# Designing a minibinder against a Rhodospirillales nuclease

The target is a nuclease from Rhodospirillales, possibly just one domain of the protein.

Target sequence: MRYKTLHTSFTLGAVLLLLSATPSLSNGLSVPADVIAIYESDTVLVDAYPWPGMTLRVVVRLASLDVPRTPGQCQAESKRAAAARRFTERRIGSLISLNGVRDGDDAGSVRANISTQEGMDLAQLLIQSNFARPHDGGESKGWCRN

The binder is a small protein of 82 residues.

Starting binder sequence: MTLKDIFPVIQPYVRAKRKGMMPPMIKIFGGEKFAQVARVDSKELADELVSLLRKNEKNIIIRVVKDGDDYDIFAREKKKGE

Co-folded model of the target and the binder:
Amino acid sequence: MRYKTLHTSFTLGAVLLLLSATPSLSNGLSVPADVIAIYESDTVLVDAYPWPGMTLRVVVRLASLDVPRTPGQCQAESKRAAAARRFTERRIGSLISLNGVRDGDDAGSVRANISTQEGMDLAQLLIQSNFARPHDGGESKGWCRN
Amino acid sequence: MTLKDIFPVIQPYVRAKRKGMMPPMIKIFGGEKFAQVARVDSKELADELVSLLRKNEKNIIIRVVKDGDDYDIFAREKKKGE
């Protein structure tokens, strides 16, 4: 009717404040766990204790790693996978911490970072010992050319 | 800090356990398979966890079983039409 609508059009500036809250508490908590079994260098069965008096038995897979698998696409990969698993068996310990726990890609697992019993990041230990490579979603170079 | 505050940390474990690779105990209730998703050491903790699961997981069916001094929480997903 009249041009009072020009004053209403300045409300667009207030919309910018709606984008500020996205972080989850789940990424900041460290969860103690007992190691029950080691399946592969990056894959372990644990009893996790996220709260006093609560036990959650679950498979944990390390995040963001490319590791050799058993069975491998060649004998070299299979041998490397077995050596990597033995490395994890020696270094992980029995009481560990899970960090950044989130849904896994496979049914039956979660994805997390693992601090070993000695307080070391297991993924970094594997990388430093040439049993793993960082994986950022790029194509894997494989484990048969070494 | 309360159980509710850390519940987002617990949810991935429960979701993973519905088809667990190693033994969650499987039990049959009313002809349906349920997987063990948690073990807790008190009735009060079991009730609180179940309440949070029902509130935050829209397709979950839960049964609680006492085992000695512990409480085993079993779950499955709803079927179509449930």
């Amino acid at each position: 009717m009249r041009y009072k609508t020009l004053h209403t059009s300045f409300t667009l500036g207030a919309v910018l404040l709606l984008l500020s809250a996205t972080p989850s508490l789940s990424n900041g908590l460290s969860v103690p766990a007992d190691v029950i079994a080691i399946y592969e260098s990056d894959t372990v069965l644990v009893d996790a204790y996220p709260w006093p008096g609560m036990t959650l038995r679950v498979v944990v897979r390390l995040a963001s790693l490319d590791v050799p698998r058993t069975p491998g696409q060649c004998q070299a990969e299979s041998k490397r996978a077995a050596a990597a698993r033995r490395f994890t068996e020696r270094r992980i310990g029995s009481l560990i911490s899970l960090n950044g726990v989130r849904d896994g890609d496979d049914a039956g697992s979660v994805r997390a970072n693992i601090s070993t019993q000695e307080g070391m990041d297991l993924a970094q230990l594997l990388i430093q010992s040439n049993f793993a490579r960082p994986h950022d979603g790029g194509e894997s170079k494989g484990w048969c050319r070494n | 800090m309360t159980l509710k505050d850390i519940f987002p940390v617990i949810q991935p474990y429960v979701r993973a356990k519905r088809k667990g690779m190693m033994p969650p105990m499987i039990k049959i209730f009313g002809g349906e398979k349920f997987a063990q998703v948690a073990r807790v050491d008190s009735k009060e903790l079991a009730d609180e966890l179940v309440s949070l699961l029902r509130k935050n997981e829209k397709n979950i069916i839960i049964r609680v079983v006492k085992d000695g001094d512990d409480y085993d929480i079993f779950a499955r997903e709803k079927k179509k039409g449930e």

The site on the target spans strands and loops around Leu29, from Ala48 to Val58, and from Leu98 to Val110. The binder meets it with helix 1, strand 2 and helix 2. Every structure and binding outcome here comes from computation, not measurement. Substitutions are always in the binder, and each variant is built from, and compared with, the best design so far.

## Helix 1 and its surroundings

What happens on changing tyrosine 13 to methionine and glycine 20 to serine? Predicted affinity is higher, and both substitutions are carried forward. Like the tyrosine, Met13 in helix 1 lies against target Ala48, Leu56 and Val58, but it trades Leu98 and Val101 for Pro50 and Val110. A flexible, nonpolar chain may fit this hydrophobic patch better than a rigid ring. Loop position 20 only grazes target Gly108 before and after, though its share of the gain is unknown.

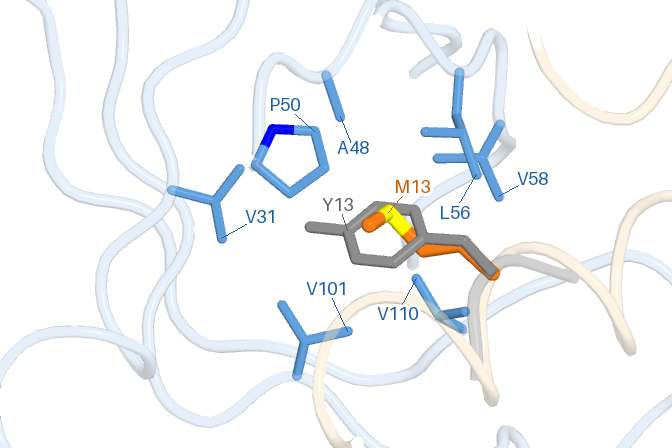
Tyrosine 13 to methionine near target Ala48, Pro50, Leu56, Val58 and Val110, with the old side chain gray, the new one orange and target residues blue. These views use one predicted model apiece and draw its polar contacts as dashes; the description keeps to bonds found in a majority of the models.

How does the binder fare with threonine 2 to leucine, arginine 15 to histidine and methionine 22 to leucine? It is far less likely to bind, by the model, and is set aside. Arg15 forms a salt bridge with target Asp103, whereas the shorter, mostly neutral histidine finds no lasting partner. Position 2 loses its faint touch on target Trp51, and position 22 stays unengaged. The binder also docks differently, so the lost bridge is only one possible cause.

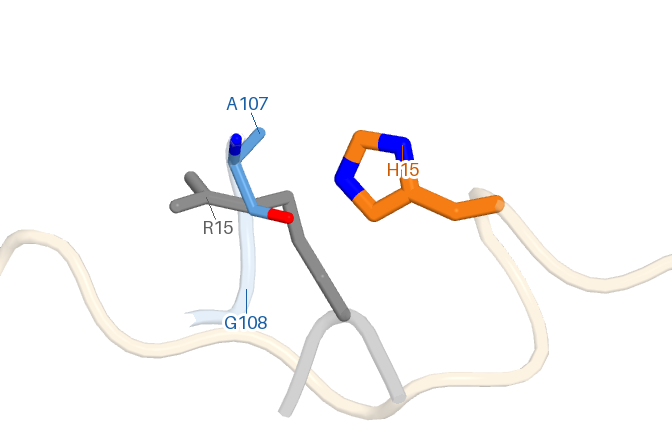
Arginine 15 to histidine, with target Ala107 and Gly108 and the old binder overlaid on the new pose.

What about serine 20 to alanine with alanine 38 to phenylalanine? This variant scores far below the best design so far. In strand 2, Ala38 rests against target Leu56, and phenylalanine reaches Met54 as well. Binder Lys17 also gains Leu56, while position 20 still skims target Gly108. These contacts do not explain the drop, though the large ring might strain the fit.

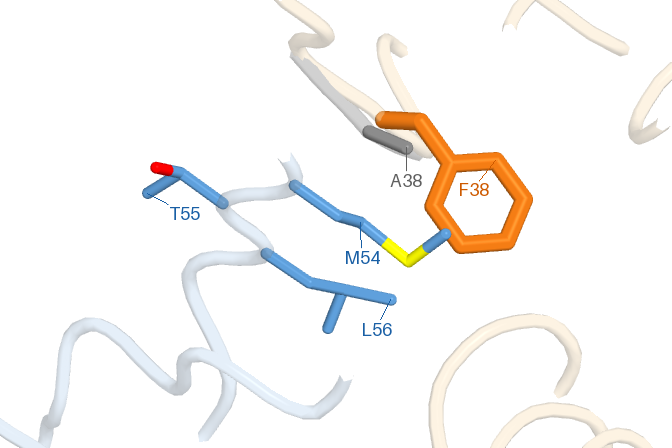
Alanine 38 to phenylalanine beside target Met54, Thr55 and Leu56.

What follows from methionine 13 to tyrosine and leucine 45 to tyrosine? The pair is predicted to be severely damaging, and the model cannot place the binder reliably. Leu45, in helix 2, normally nestles against target Trp51, Gly53 and Met54. Since the starting design docks with Tyr13, suspicion falls on crowding by Tyr45, but that substitution is not tested alone.

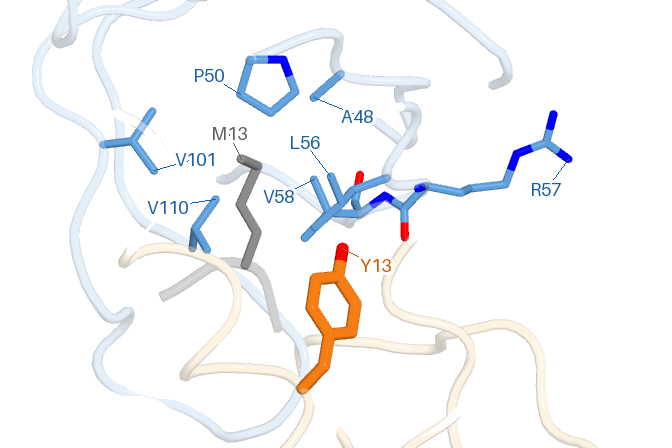
Methionine 13 to tyrosine, overlaid on the earlier pose near target Ala48, Pro50, Leu56 and Val58.

## The binder's N-terminal end

What do aspartate 5 to histidine and isoleucine 10 to glutamate do? Predicted affinity is much lower. Position 5 has no lasting contact in either form. Ile10 covers target Pro50 and Met54, but Glu10 merely brushes Leu29 in a different binding pose. The cost of burying a charge against that nonpolar surface is a plausible reason.

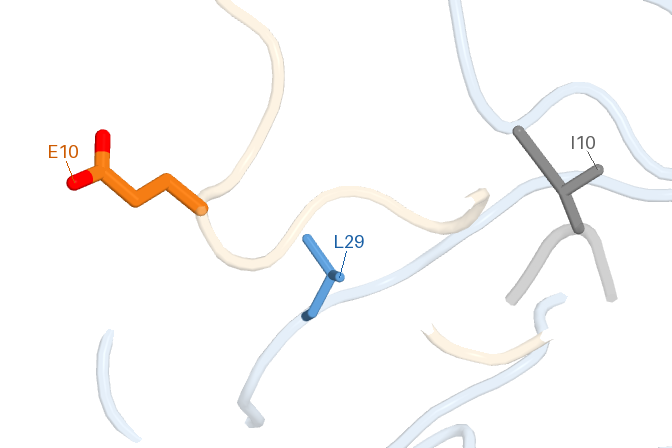
Isoleucine 10 to glutamate, with target Leu29 and the old binder overlaid on the new pose.

How about threonine 2 to tryptophan with leucine 49 to tyrosine? By the model, this variant is much less likely to bind. The binder sits differently: the light contact of position 2 moves from target Trp51 to Gly108, and position 49, in helix 2, leaves target Met54 for Leu56. Either bulky ring could be incompatible with the earlier arrangement.

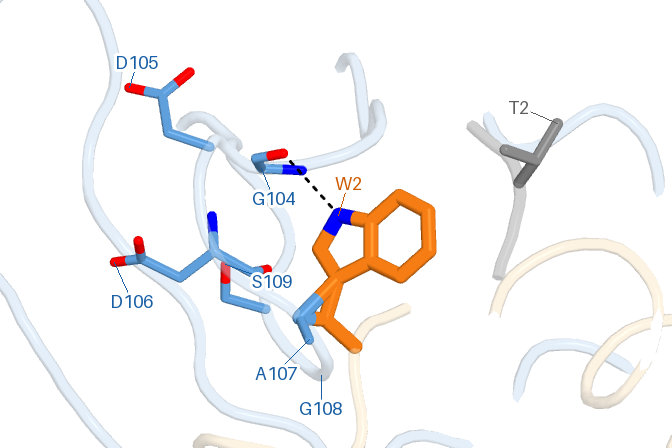
Threonine 2 to tryptophan, with target Gly104 to Ser109 and the old binder overlaid on the new pose.

What comes of aspartate 5 to glutamate and valine 14 to histidine? The variant scores far below the best design so far, with no dependable docking position. Asp5 has no steady partner, and Val14 only grazes target Leu56, so lost contacts explain little. A larger, polar histidine may disturb how helix 1 sits against the target or the rest of the binder.

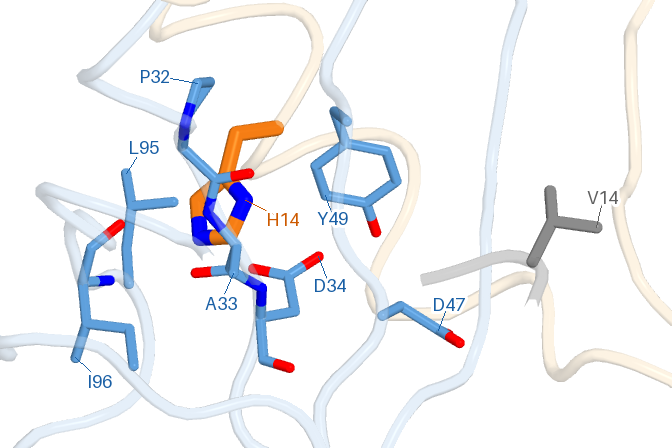
Valine 14 to histidine, overlaid on the earlier pose, with target residues including Asp34, Asp47 and Tyr49.

What is the effect of methionine 1 to glutamine and proline 12 to alanine? The pair is predicted to be advantageous, and both substitutions are kept. Ala12 meets target Arg102 and Asp103 just as proline does, while Gln1 has less contact with target Trp51 than methionine, and binder Val9 loses target Leu29. The contacts therefore do not account for the gain. Alanine may steady helix 1 by supplying the backbone NH that proline lacks.

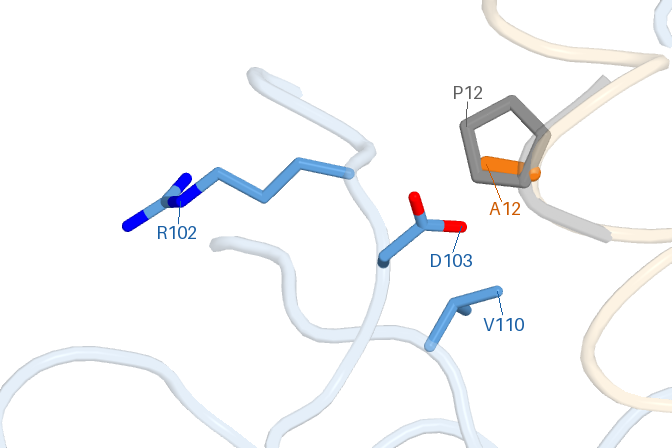
Proline 12 to alanine near target Arg102, Asp103 and Val110, with the old binder overlaid on the new pose.

## Along the face of helix 1

What happens with valine 9 to isoleucine and phenylalanine 74 to tyrosine? Predicted affinity is about the same, and neither is adopted. The longer Ile9 keeps target Val101 and adds Leu29 and Val31, and binder Lys17 gains target Val58. Position 74, in strand 4, stays out of the interface. Extra hydrophobic contact does not automatically improve a prediction.

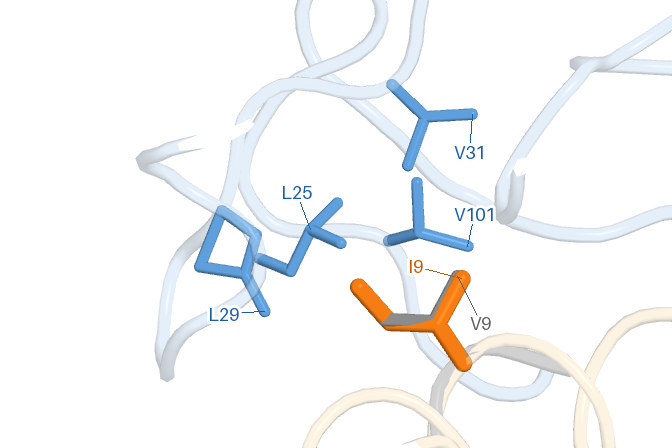
Valine 9 to isoleucine near target Leu25, Leu29, Val31 and Val101.

How do valine 9 to glycine, arginine 15 to methionine and arginine 39 to glutamine fare? They are predicted to be highly damaging, leaving the binder's placement uncertain. Glycine removes the side chain that meets target Val101 and tends to loosen helices, while methionine cannot form a salt bridge with target Asp103. Arg39 hydrogen-bonds to target Thr55 through its backbone, which glutamine could in principle also do. The individual effects cannot be separated.

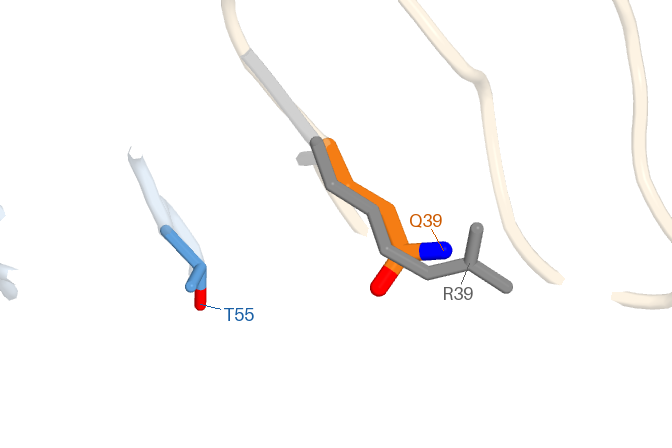
Arginine 39 to glutamine beside target Thr55, overlaid on the earlier pose.

What about isoleucine 6 to tyrosine with arginine 15 to isoleucine? These are predicted to be tolerated, with no clear gain, and are not retained. Tyr6 keeps target Leu29, Pro50 and Trp51 and adds a hydrogen bond to the Ser30 backbone. Ile15 gives up the salt bridge to target Asp103, and Ala12 loses that residue too, but binder Lys19 now pairs with it. Arg15 thus seems replaceable, perhaps because another positive charge steps in.

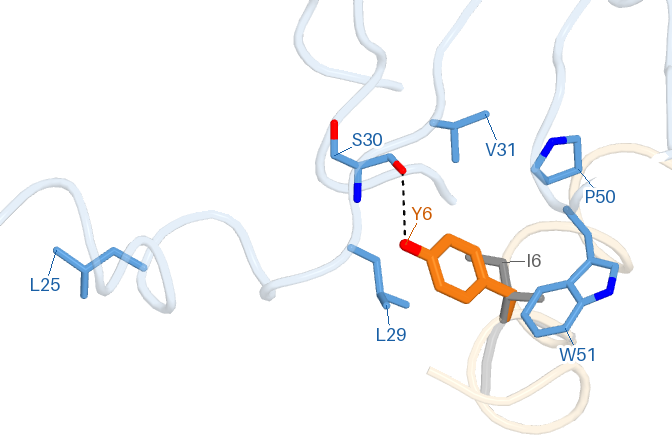
Isoleucine 6 to tyrosine near target Leu29, Ser30, Pro50 and Trp51.

What results from glutamine 11 to lysine and serine 20 to glycine? The binder is far less likely to bind, by the model. Neither residue at position 11 holds on to the target. Position 20 loses its slight contact with target Gly108, and Ala16 loses Gly108 as well. These losses seem small for such a drop, so added loop flexibility or the new charge may contribute.

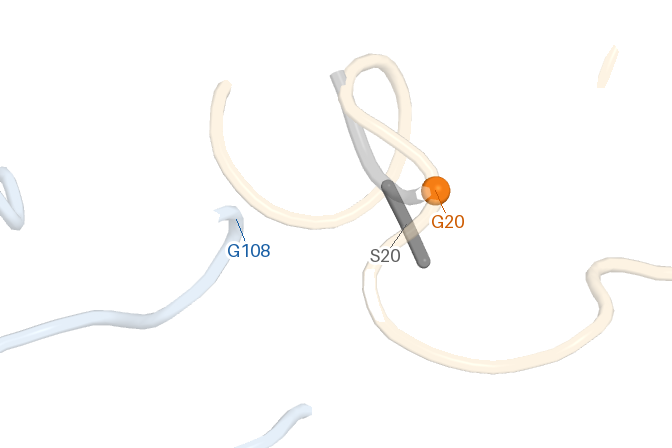
Serine 20 to glycine beside target Gly108.

## The flanks of the hydrophobic patch

What do isoleucine 6 to tyrosine, lysine 17 to isoleucine and aspartate 41 to asparagine do together? Predicted affinity is higher, and all three are carried forward. Lys17 lies along target Arg57 and hydrogen-bonds to its backbone. Ile17 drops that bond but spans Leu56, Arg57 and Val58, and binder Met25 also reaches Arg57. Tyr6 retains target Leu29, Pro50 and Trp51, and Asn41 preserves the backbone hydrogen bond to target Gly53. Replacing a positive charge beside an arginine with a nonpolar group may help, although no variant isolates it.

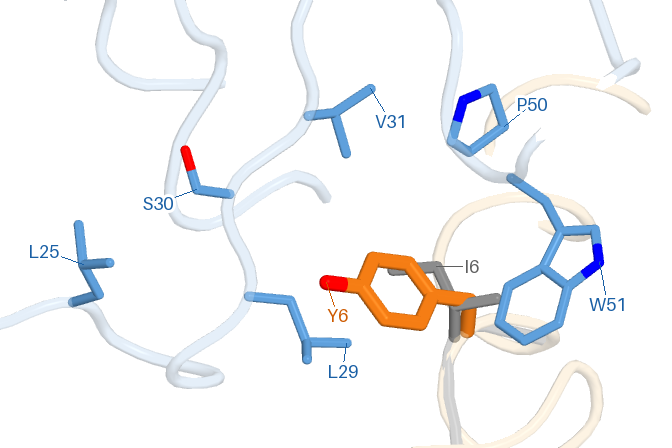
Isoleucine 6 to tyrosine, with target Leu29, Ser30, Pro50 and Trp51.

How does the design respond to alanine 16 to glutamine and serine 20 to isoleucine? It scores about level with the best design so far, which stays in place. Ala16 touches target Ser109, whereas Gln16 also meets Gly108 and Val110 and hydrogen-bonds to Asp103 and the backbones of Gly108 and Ser109. Ile20 skims target Val59 and Gly108. Elsewhere, binder Lys19 and Met22 gain contacts while Ala12 and Pro24 lose some. The new hydrogen bonds may only repay the cost of displacing water.

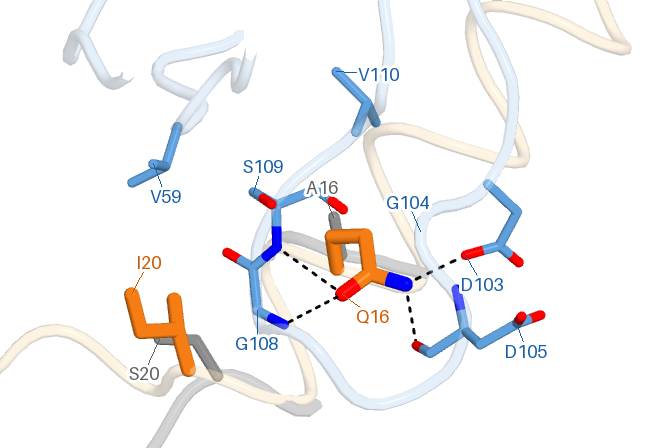
Alanine 16 to glutamine and serine 20 to isoleucine near target Val59, Asp103, Gly108 and Ser109.

What about tyrosine 6 to histidine with methionine 25 to lysine? Predicted affinity is essentially unchanged, and the pair is not kept. His6 still lies against target Leu29 and Trp51, and swaps packing against Pro50 for a hydrogen bond to its backbone. Lys25, in strand 1, loses the methionine's contact with target Arg57. A smaller ring appears acceptable at position 6, and the Met25 contact looks dispensable.

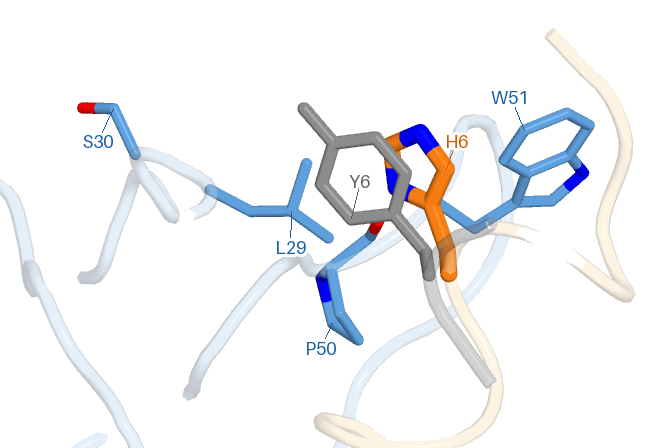
Tyrosine 6 to histidine near target Leu29, Ser30, Pro50 and Trp51.

What follows from tyrosine 6 to isoleucine, methionine 13 to asparagine and isoleucine 17 to lysine? The variant scores far below the best design so far. The binder shifts and all three positions disengage, while Ile10 loses target Pro50, and Ala12 and Arg15 lose target Asp103. Ile6 and Lys17 both occur in earlier docked designs, so the likeliest cause is short, polar Asn13 facing the hydrophobic patch.

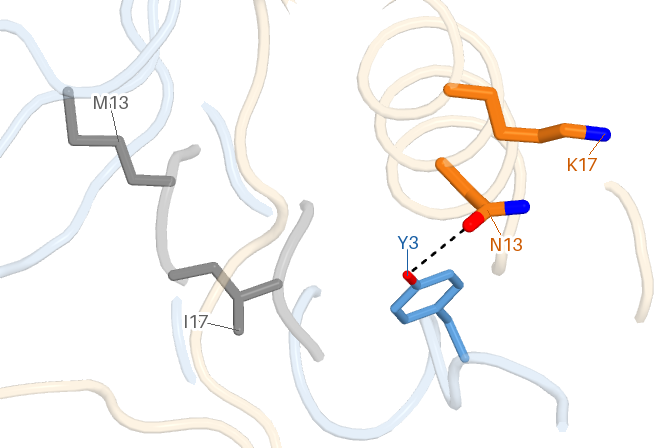
Methionine 13 to asparagine and isoleucine 17 to lysine, with target Tyr3 and the old binder overlaid on the new pose.

How does the binder fare with tyrosine 6 to leucine, methionine 13 to serine and alanine 16 to proline? Predicted affinity is far lower, and no reliable complex emerges. Serine is probably too small and polar to replace Met13 among target Ala48, Leu56, Val58, Val101 and Val110. Proline could distort helix 1 where Ala16 meets target Ser109, and leucine removes the ring beside target Trp51. Any of these may contribute.

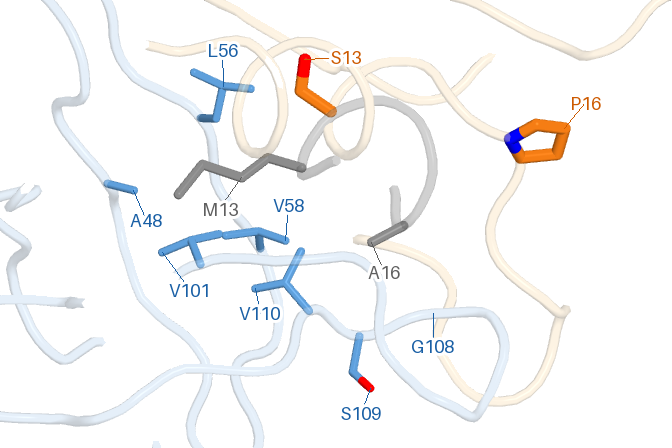
Methionine 13 to serine and alanine 16 to proline, overlaid on the earlier pose near target Leu56, Val58, Ser109 and Val110.

## The overall best design

The best design carries Gln1, Tyr6, Ala12, Met13, Ile17, Ser20 and Asn41. It scores far above the starting design, and its interface is predicted with confidence.

Final binder sequence: QTLKDYFPVIQAMVRAIRKSMMPPMIKIFGGEKFAQVARVNSKELADELVSLLRKNEKNIIIRVVKDGDDYDIFAREKKKGE

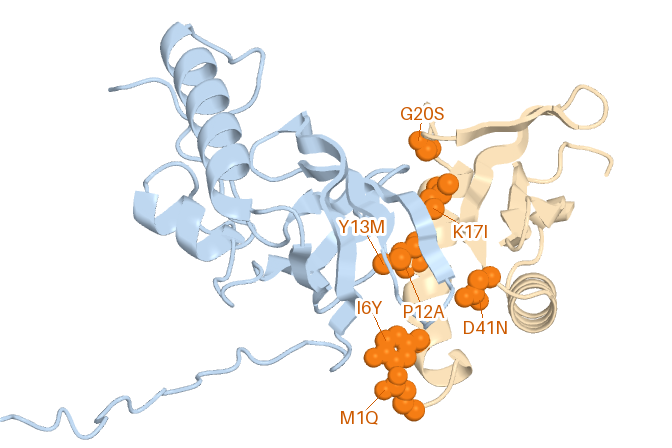
The whole final complex, with the target pale blue, the binder pale orange and side chains that differ from the start as orange spheres.

## What this target wants from a binder

The predictions favor a nonpolar face on helix 1, with methionine at position 13 against the target's Ala48, Leu56, Val58, Val101 and Val110. Around it, they favor valine or isoleucine at binder position 9, isoleucine at 10 and 17, and alanine at 12. Position 6 accepts tyrosine, histidine or isoleucine beside target Trp51.

Binder Ala38, Val40, Leu45 and Leu49 cover the target's Met54 and Leu56 region, while positions 39 and 41 make backbone hydrogen bonds to target Thr55 and Gly53. A positive charge from binder position 15 or 19 appears to suit target Asp103.

The predictions argue against charged or small polar residues at binder positions 10 and 13, large aromatic rings at 38, 45 and 49, and glycine at 9 or proline at 16. All of these preferences are inferences from variants with several substitutions at once.